Nanobody changes against a PilZ domain-containing protein

The target is a PilZ domain-containing protein from Alphaproteobacteria: MRKIDTNKANYVGLDQRLSPRSDVYCRLPFVLPDGRQEMCTCVNISADGLLMRYERGLEPGDLVIFRMPIVGRITAKVIWSLGGKTGVQFDRMIGVEDYLPMIRAMGARGDLN

The starting nanobody, numbered sequentially along its chain: EVQLVESGGGLVQPGGSLTLSCAASGFTISNYIVAWYRQAPGKKRELVAGVFDRNEGSYMDSVKGRFTISRDNAKNSVYLQMNSLRAEDTAVYYCAASRGVTMRGNYWGQGTLVTVSS

This is the structural model for those sequences.
């Protein structure tokens, strides 16, 4: 399956703890690399990162800080930004015991919160 | 066995169109973020388009309005419709699927070559 270029694309199995993404639609405060506080819309989230909508572009490698329910402050690195959507990776994985309460607090259906 | 298989690449004239397909087997692609990357000779692989939430495609600026990504869950597939092709779109196009929002280290297809030449 993945035989085209194993030297350039890391072939790895899916981490089971990262498998579920939760669809949310939740306004989150976050801090930009220059220290300004802003609001984004988190549209889905997993234990290792989140997808947000934020109208201004961010650069891969930028560090941002979210204020998450339950988890509190968490630093994340911008991995990609495309068309007003940004994917970020948290600096740590959110443990299962915190993840579910966090998702409930964020309105885990993801449709209208 | 988990597989992603790209198809639909080929030689096309400038201004032409191609549809790339990415078919998944061994897993349900609707549970995954799916993106198309491309790599031209001597260049870094770049993110072209993706379906990062359920609602819509996102695109790099140079292809917006010309390319459309779509998902067909009944066929367990994702498509990239490429219109108004230009020479700079020449590249090997790769489909990637990830459960994580970081798009790292999940499943990749073998790539399909698109050549835009008169």
């Amino acid at each position: 399956m993945r035989k085209i270029d194993t030297n350039k694309a890391n072939y790895v199995g899916l981490d089971q703890r990262l498998s579920p993404r939760s669809d949310v639609y939740c306004r989150l405060p976050f801090v930009l690399p220059d220290g300004r506080q802003e609001m984004c819309t988190c549209v889905n989230i997993s234990a290792d990162g989140l997808l947000m909508r934020y109208e201004r572009g961010l650069e891969p490698g930028d560090l941002v800080i979210f204020r998450m329910p339950i988890v509190g402050r968490i630093t994340a690195k911008v991995i990609w930004s495309l068309g007003g959507k940004t994917g970020v990776q948290f600096d740590r994985m959110i443990g299962v015991e915190d993840y579910l309460p966090m998702i409930r607090a964020m309105g885990a259906r993801g449709d209208l919160n | 066995e988990v597989q992603l298989v790209e198809s639909g690449g080929g030689l096309v004239q400038p201004g032409g169109s191609l549809t790339l397909s990415c078919a998944a087997s061994g897993f349900t692609i609707s549970n995954y973020i799916v993106a198309w990357y491309r790599q031209a000779p001597g260049k870094k692989r770049e993110l072209v388009a993706g379906v990062f939430d359920r609602n819509e495609g996102s695109y790099m600026d140079s292809v917006k309005g010309r390319f459309t990504i779509s998902r067909d869950n009944a066929k367990n597939s994702v498509y990239l419709q490429m219109n108004s092709l230009r020479a700079e779109d020449t590249a090997v196009y790769y489909c990637a699927a990830s459960r994580g929002v970081t798009m790292r280290g999940n499943y990749w297809g073998q790539g399909t070559l698109v050549t835009v030449s008169s």

Every structure and every effect on binding here is a computational prediction, not a measurement.

1. Q: Verdict on G57W? A: Predicted to be detrimental. Binder Gly57, in CDR2, has no lasting target contact, and with tryptophan there the complex cannot be modelled reliably. The loop may need glycine's flexibility or small size.

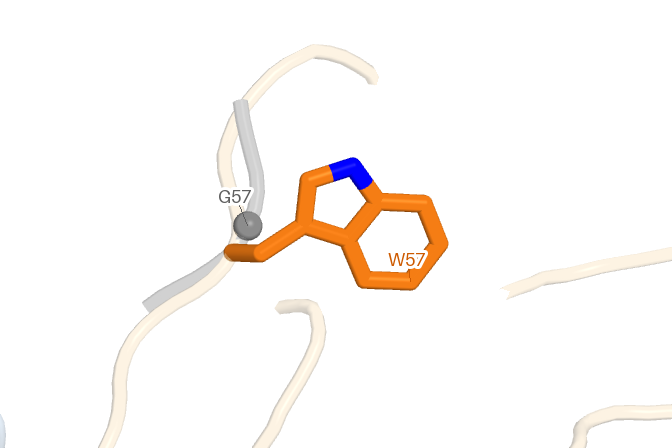
G57W, with no target residue near enough to draw; close-ups show old side chains gray, new ones orange and target residues blue. These views use one predicted model apiece and draw its polar contacts as dashes; only those that persist from model to model count as bonds in the text.

2. Q: Would N31S with R104T hurt binding? A: No, likely no real effect. The pose shifts, but CDR1 position 31 keeps its hydrogen bond to target Arg21, made through the backbone. CDR3 position 104 loses only a glancing contact with target Gln89. The starting design remains the incumbent.

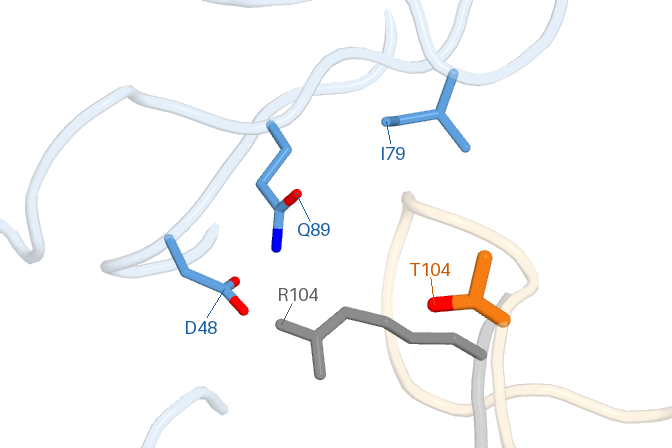
R104T beside target Asp48, Ile79 and Gln89.

3. Q: Does the S58W, S98Q variant bind more tightly than the incumbent? A: No, far less tightly, as predicted, with no dependable placement. Binder Ser58 lies against target Leu82 and hydrogen-bonds to target Lys85, while binder Ser98 only grazes target Arg21. Tryptophan may crowd its site, but either change could be responsible.

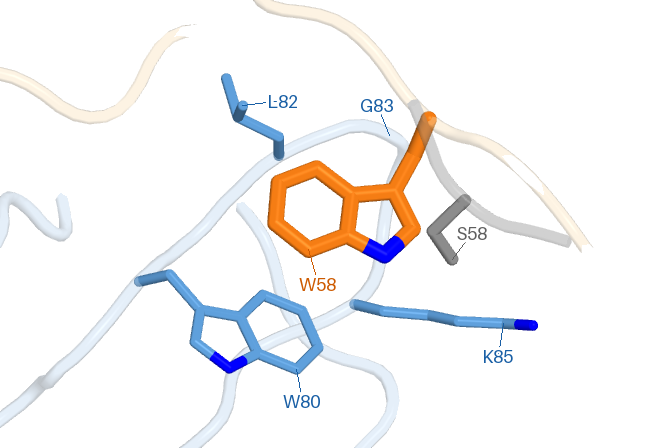
S58W beside target Trp80, Leu82, Gly83 and Lys85.

4. Q: Verdict on F52K with R99Y? A: Strongly detrimental in the prediction, leaving the pose uncertain. Binder Phe52 covers target Leu51, Trp80 and Leu82, a hydrophobic patch that probably suits charged lysine poorly. Binder Arg99 bonds to target Arg21 through its backbone, and its replacement may also contribute.

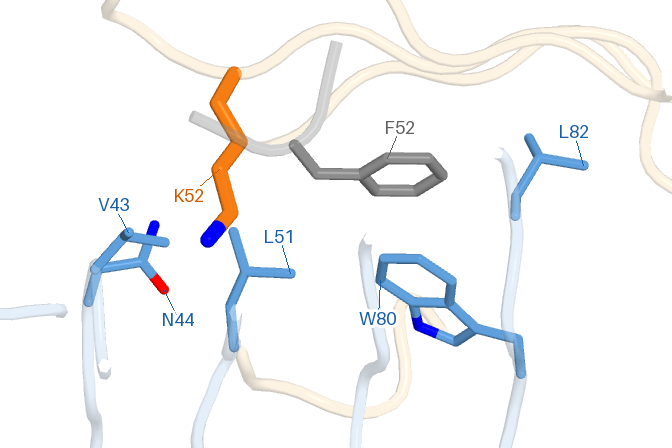
F52K, laid onto the earlier pose, near target Leu51, Trp80 and Leu82.

5. Q: Would R54W with M103L hurt binding? A: No, it should help. In CDR2, Arg54 has no stable partner, whereas Trp54 lays its broad ring against target Val43 and Asn44. Binder Leu103 meets target Trp80, as methionine does. The pose shifts: binder Asp53 gains a salt bridge to target Arg21 and loses one to target Lys85, and binder Phe52 leaves target Leu82. Both changes enter the incumbent.

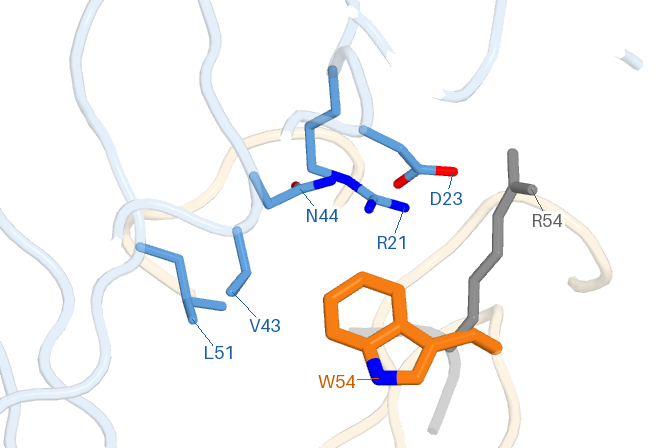
R54W beside target Arg21, Val43, Asn44 and Leu51.

6. Q: Does the D53Y variant bind more tightly than the incumbent? A: No, it is expected to bind far less tightly, and no clear pose emerges. Neutral, bulky tyrosine cannot replace the salt bridge from binder Asp53 to target Arg21, which plausibly explains the loss.

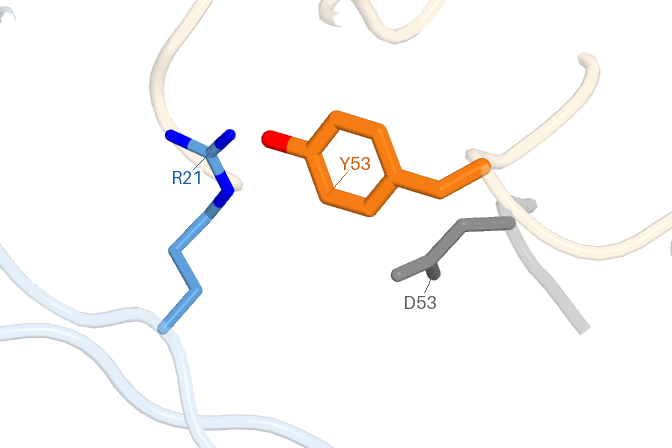
D53Y beside target Arg21.

7. Q: Verdict on I33D with N106Y? A: Computed to be very detrimental. Binder position 33 trades packing against target Arg21 for a salt bridge, but in the shifted pose binder Asn31 and Asp53 lose their bonds to that arginine, and binder Phe52 leaves target Lys85. Binder position 106 swaps a backbone hydrogen bond to target Asn10 for faint contacts. The new charge pair apparently cannot repay these losses.

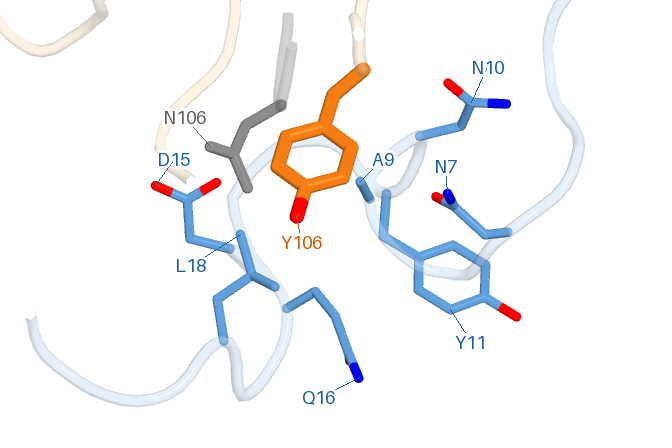
N106Y near target Asn7, Ala9, Asn10 and Leu18.

8. Q: Would G100F with N106T hurt binding? A: Yes, it is predicted to hurt badly. In CDR3, Phe100 rests on target Arg21, which glycine only brushes, but Thr106 lacks the backbone bond to target Asn10. As the pose moves, binder Trp54 reaches target Leu51, binder Arg104 pairs with target Asp48, and binder Val101 leaves target Gly49. These mixed contacts do not readily explain so large a loss.

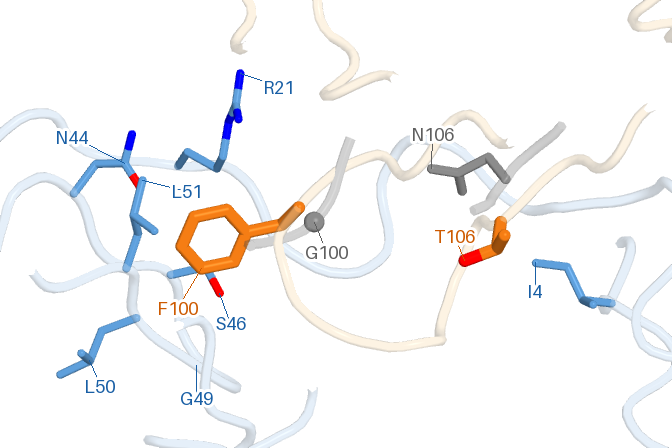
G100F and N106T, with target Arg21, Asn44, Gly49 and Leu51.

9. Q: Does the V101I, R104N variant bind more tightly than the incumbent? A: Yes, more tightly in the model. In an adjusted pose, binder Ile101 keeps valine's backbone hydrogen bond to target Trp80 and its packing against target Arg21, Asn44, Leu50 and Leu51, while exchanging target Gly49 for Ile45 and Ser46. Binder position 104 loses only marginal contacts. The larger isoleucine may fill its site better, though the changes are not tested separately. Both carry forward.

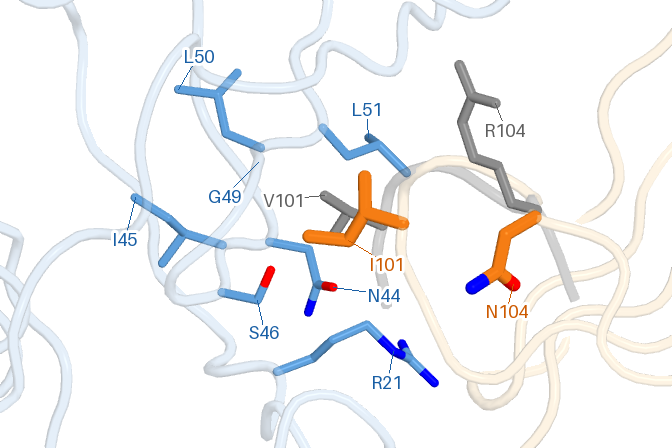
V101I and R104N, with target Asn44, Ile45, Ser46, Leu50 and Leu51.

10. Q: Verdict on L103M? A: Predicted to be detrimental. Both binder side chains lie against target Trp80, so the contacts alone give no explanation. Branched, less flexible leucine may fit the ring better, and it stays.

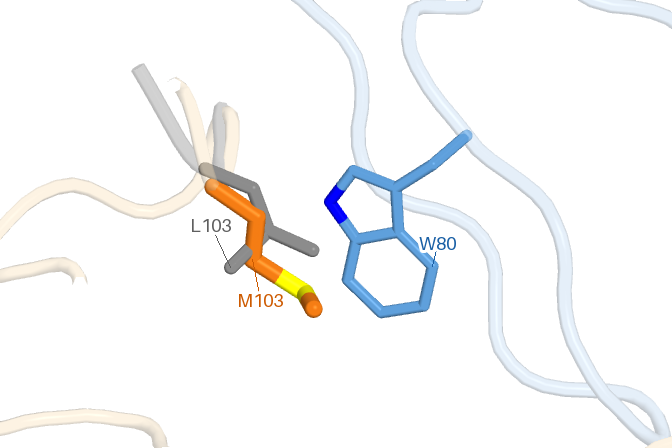
L103M beside target Trp80.

11. Q: Would F52R with L103I hurt binding? A: Yes, a large loss is predicted, with no trustworthy pose. Binder Phe52 now contacts target Leu51, Trp80 and Lys85, so arginine would bring positive charge to a hydrophobic patch beside a lysine. That echoes trial 4, although binder Ile103 might also fit target Trp80 poorly.

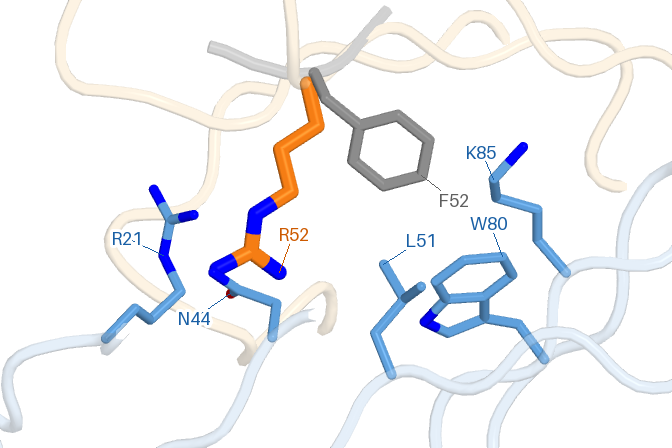
F52R, laid onto the earlier pose, near target Leu51, Trp80 and Lys85.

12. Q: Does the S58I, I101E variant bind more tightly than the incumbent? A: No, computed binding is far weaker, and the placement is unresolved. Glutamate probably buries a charge where binder Ile101 meets target Ile45, Leu50 and Leu51. Enlarging binder Ser58, next to target Leu82, could add to the cost.

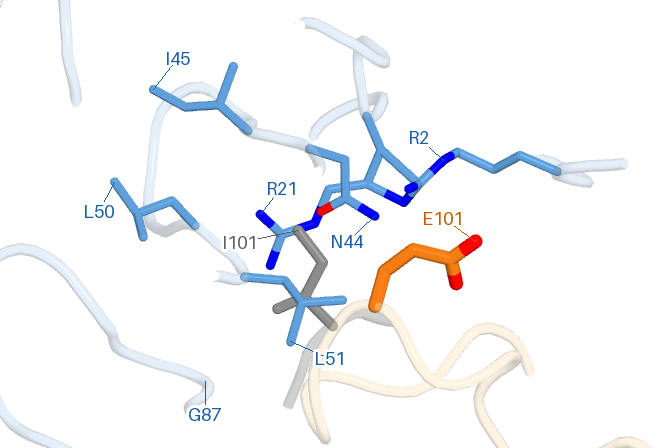
I101E among target Arg21, Ile45, Leu50 and Leu51.

13. Q: Verdict on W54R? A: Detrimental, as modelled. Binder Trp54 sits against target Asn44 and Leu51, while arginine finds no steady partner. Binder Asp53 switches from target Arg21 back to Lys85, and binder Phe52 regains target Leu82. This reversal suggests that tryptophan both adds packing and influences its neighbors' contacts.

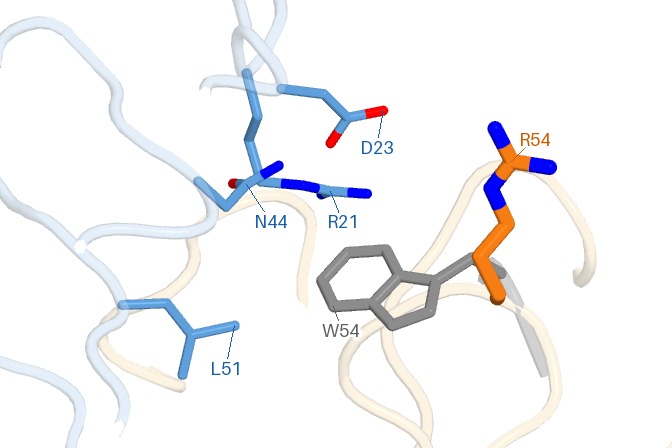
W54R beside target Arg21, Asp23, Asn44 and Leu51.

14. Q: Would T102L hurt binding? A: No, it is expected to help. Binder Thr102 touches target Ile79 and Gln89, whereas Leu102 keeps only the latter, so the contacts do not account for the gain. Leucine may bury more nonpolar surface. It joins the incumbent.

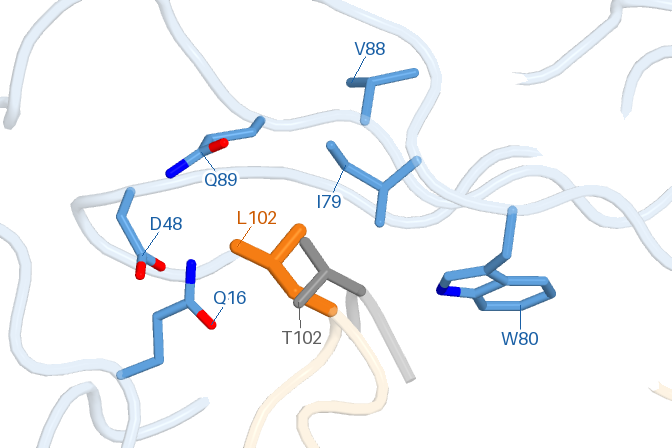
T102L near target Ile79, Val88 and Gln89.

15. Q: Does the L102W, Y107A variant bind more tightly than the incumbent? A: No, far less tightly by prediction, and without a reliable pose. Tryptophan may be too large where binder Leu102 meets target Gln89. Binder Tyr107 has no persistent target contact but could support CDR3, so the cause remains open.

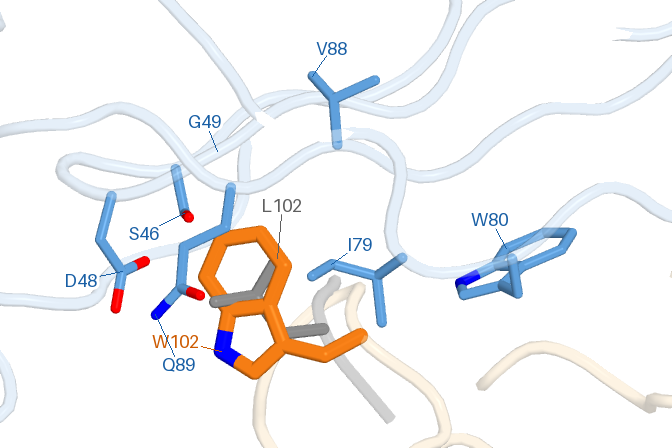
L102W near target Asp48, Ile79, Trp80 and Gln89.

16. Q: Verdict on W54G? A: Predicted to be detrimental. Glycine removes the ring that rests on target Asn44. The pose shifts, and binder Asn31 loses its bond to target Arg21, although binder Leu102 gains target Val88. Tryptophan's benefit thus seems to go beyond merely removing arginine.

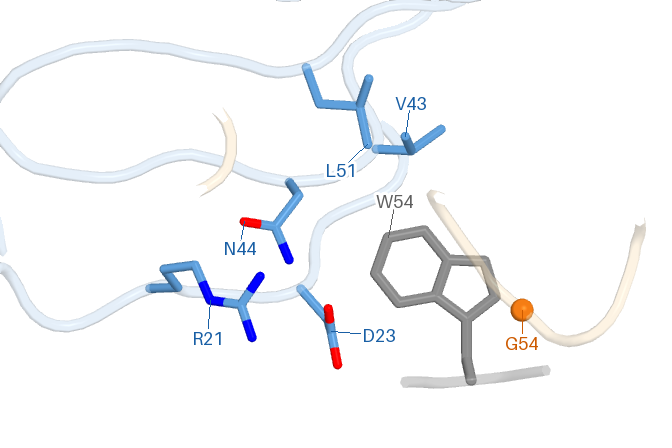
W54G beside target Arg21, Val43, Asn44 and Leu51.

The best design carries R54W, V101I, T102L, M103L and R104N, and is predicted to bind far better than the start, with a confidently modelled interface: EVQLVESGGGLVQPGGSLTLSCAASGFTISNYIVAWYRQAPGKKRELVAGVFDWNEGSYMDSVKGRFTISRDNAKNSVYLQMNSLRAEDTAVYYCAASRGILLNGNYWGQGTLVTVSS

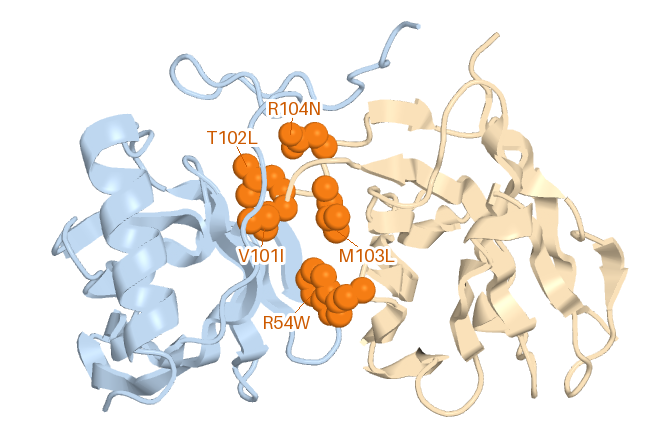
The final complex, with the target pale blue, the binder pale orange and side chains that differ from the start as orange spheres.

The predictions favor a binder that covers the target's strands with hydrophobic side chains. In CDR3, that means Ile101 against target Ile45, Leu50 and Leu51, with its backbone bonded to target Trp80; Leu102 at target Gln89; and Leu103 on target Trp80. CDR2 supplies aromatic rings, Phe52 over target Leu51 and Trp80 and Trp54 at target Asn44, while framework Leu47 covers target Trp80 and Leu82.

They also favor keeping the surrounding polar contacts. Target Arg21 takes a salt bridge from binder Asp53, backbone hydrogen bonds from binder positions 31 and 99, and packing from binder Ile33. Acidic binder Glu56 pairs with target Arg53 and Lys85.

In the binder, single changes argue against tyrosine at 53, arginine or glycine at 54, tryptophan at 57 and methionine at 103. Paired changes suggest, less certainly, avoiding charge at 33, 52 and 101, extra bulk at 58 and 100, tryptophan at 102, and replacement of Asn106.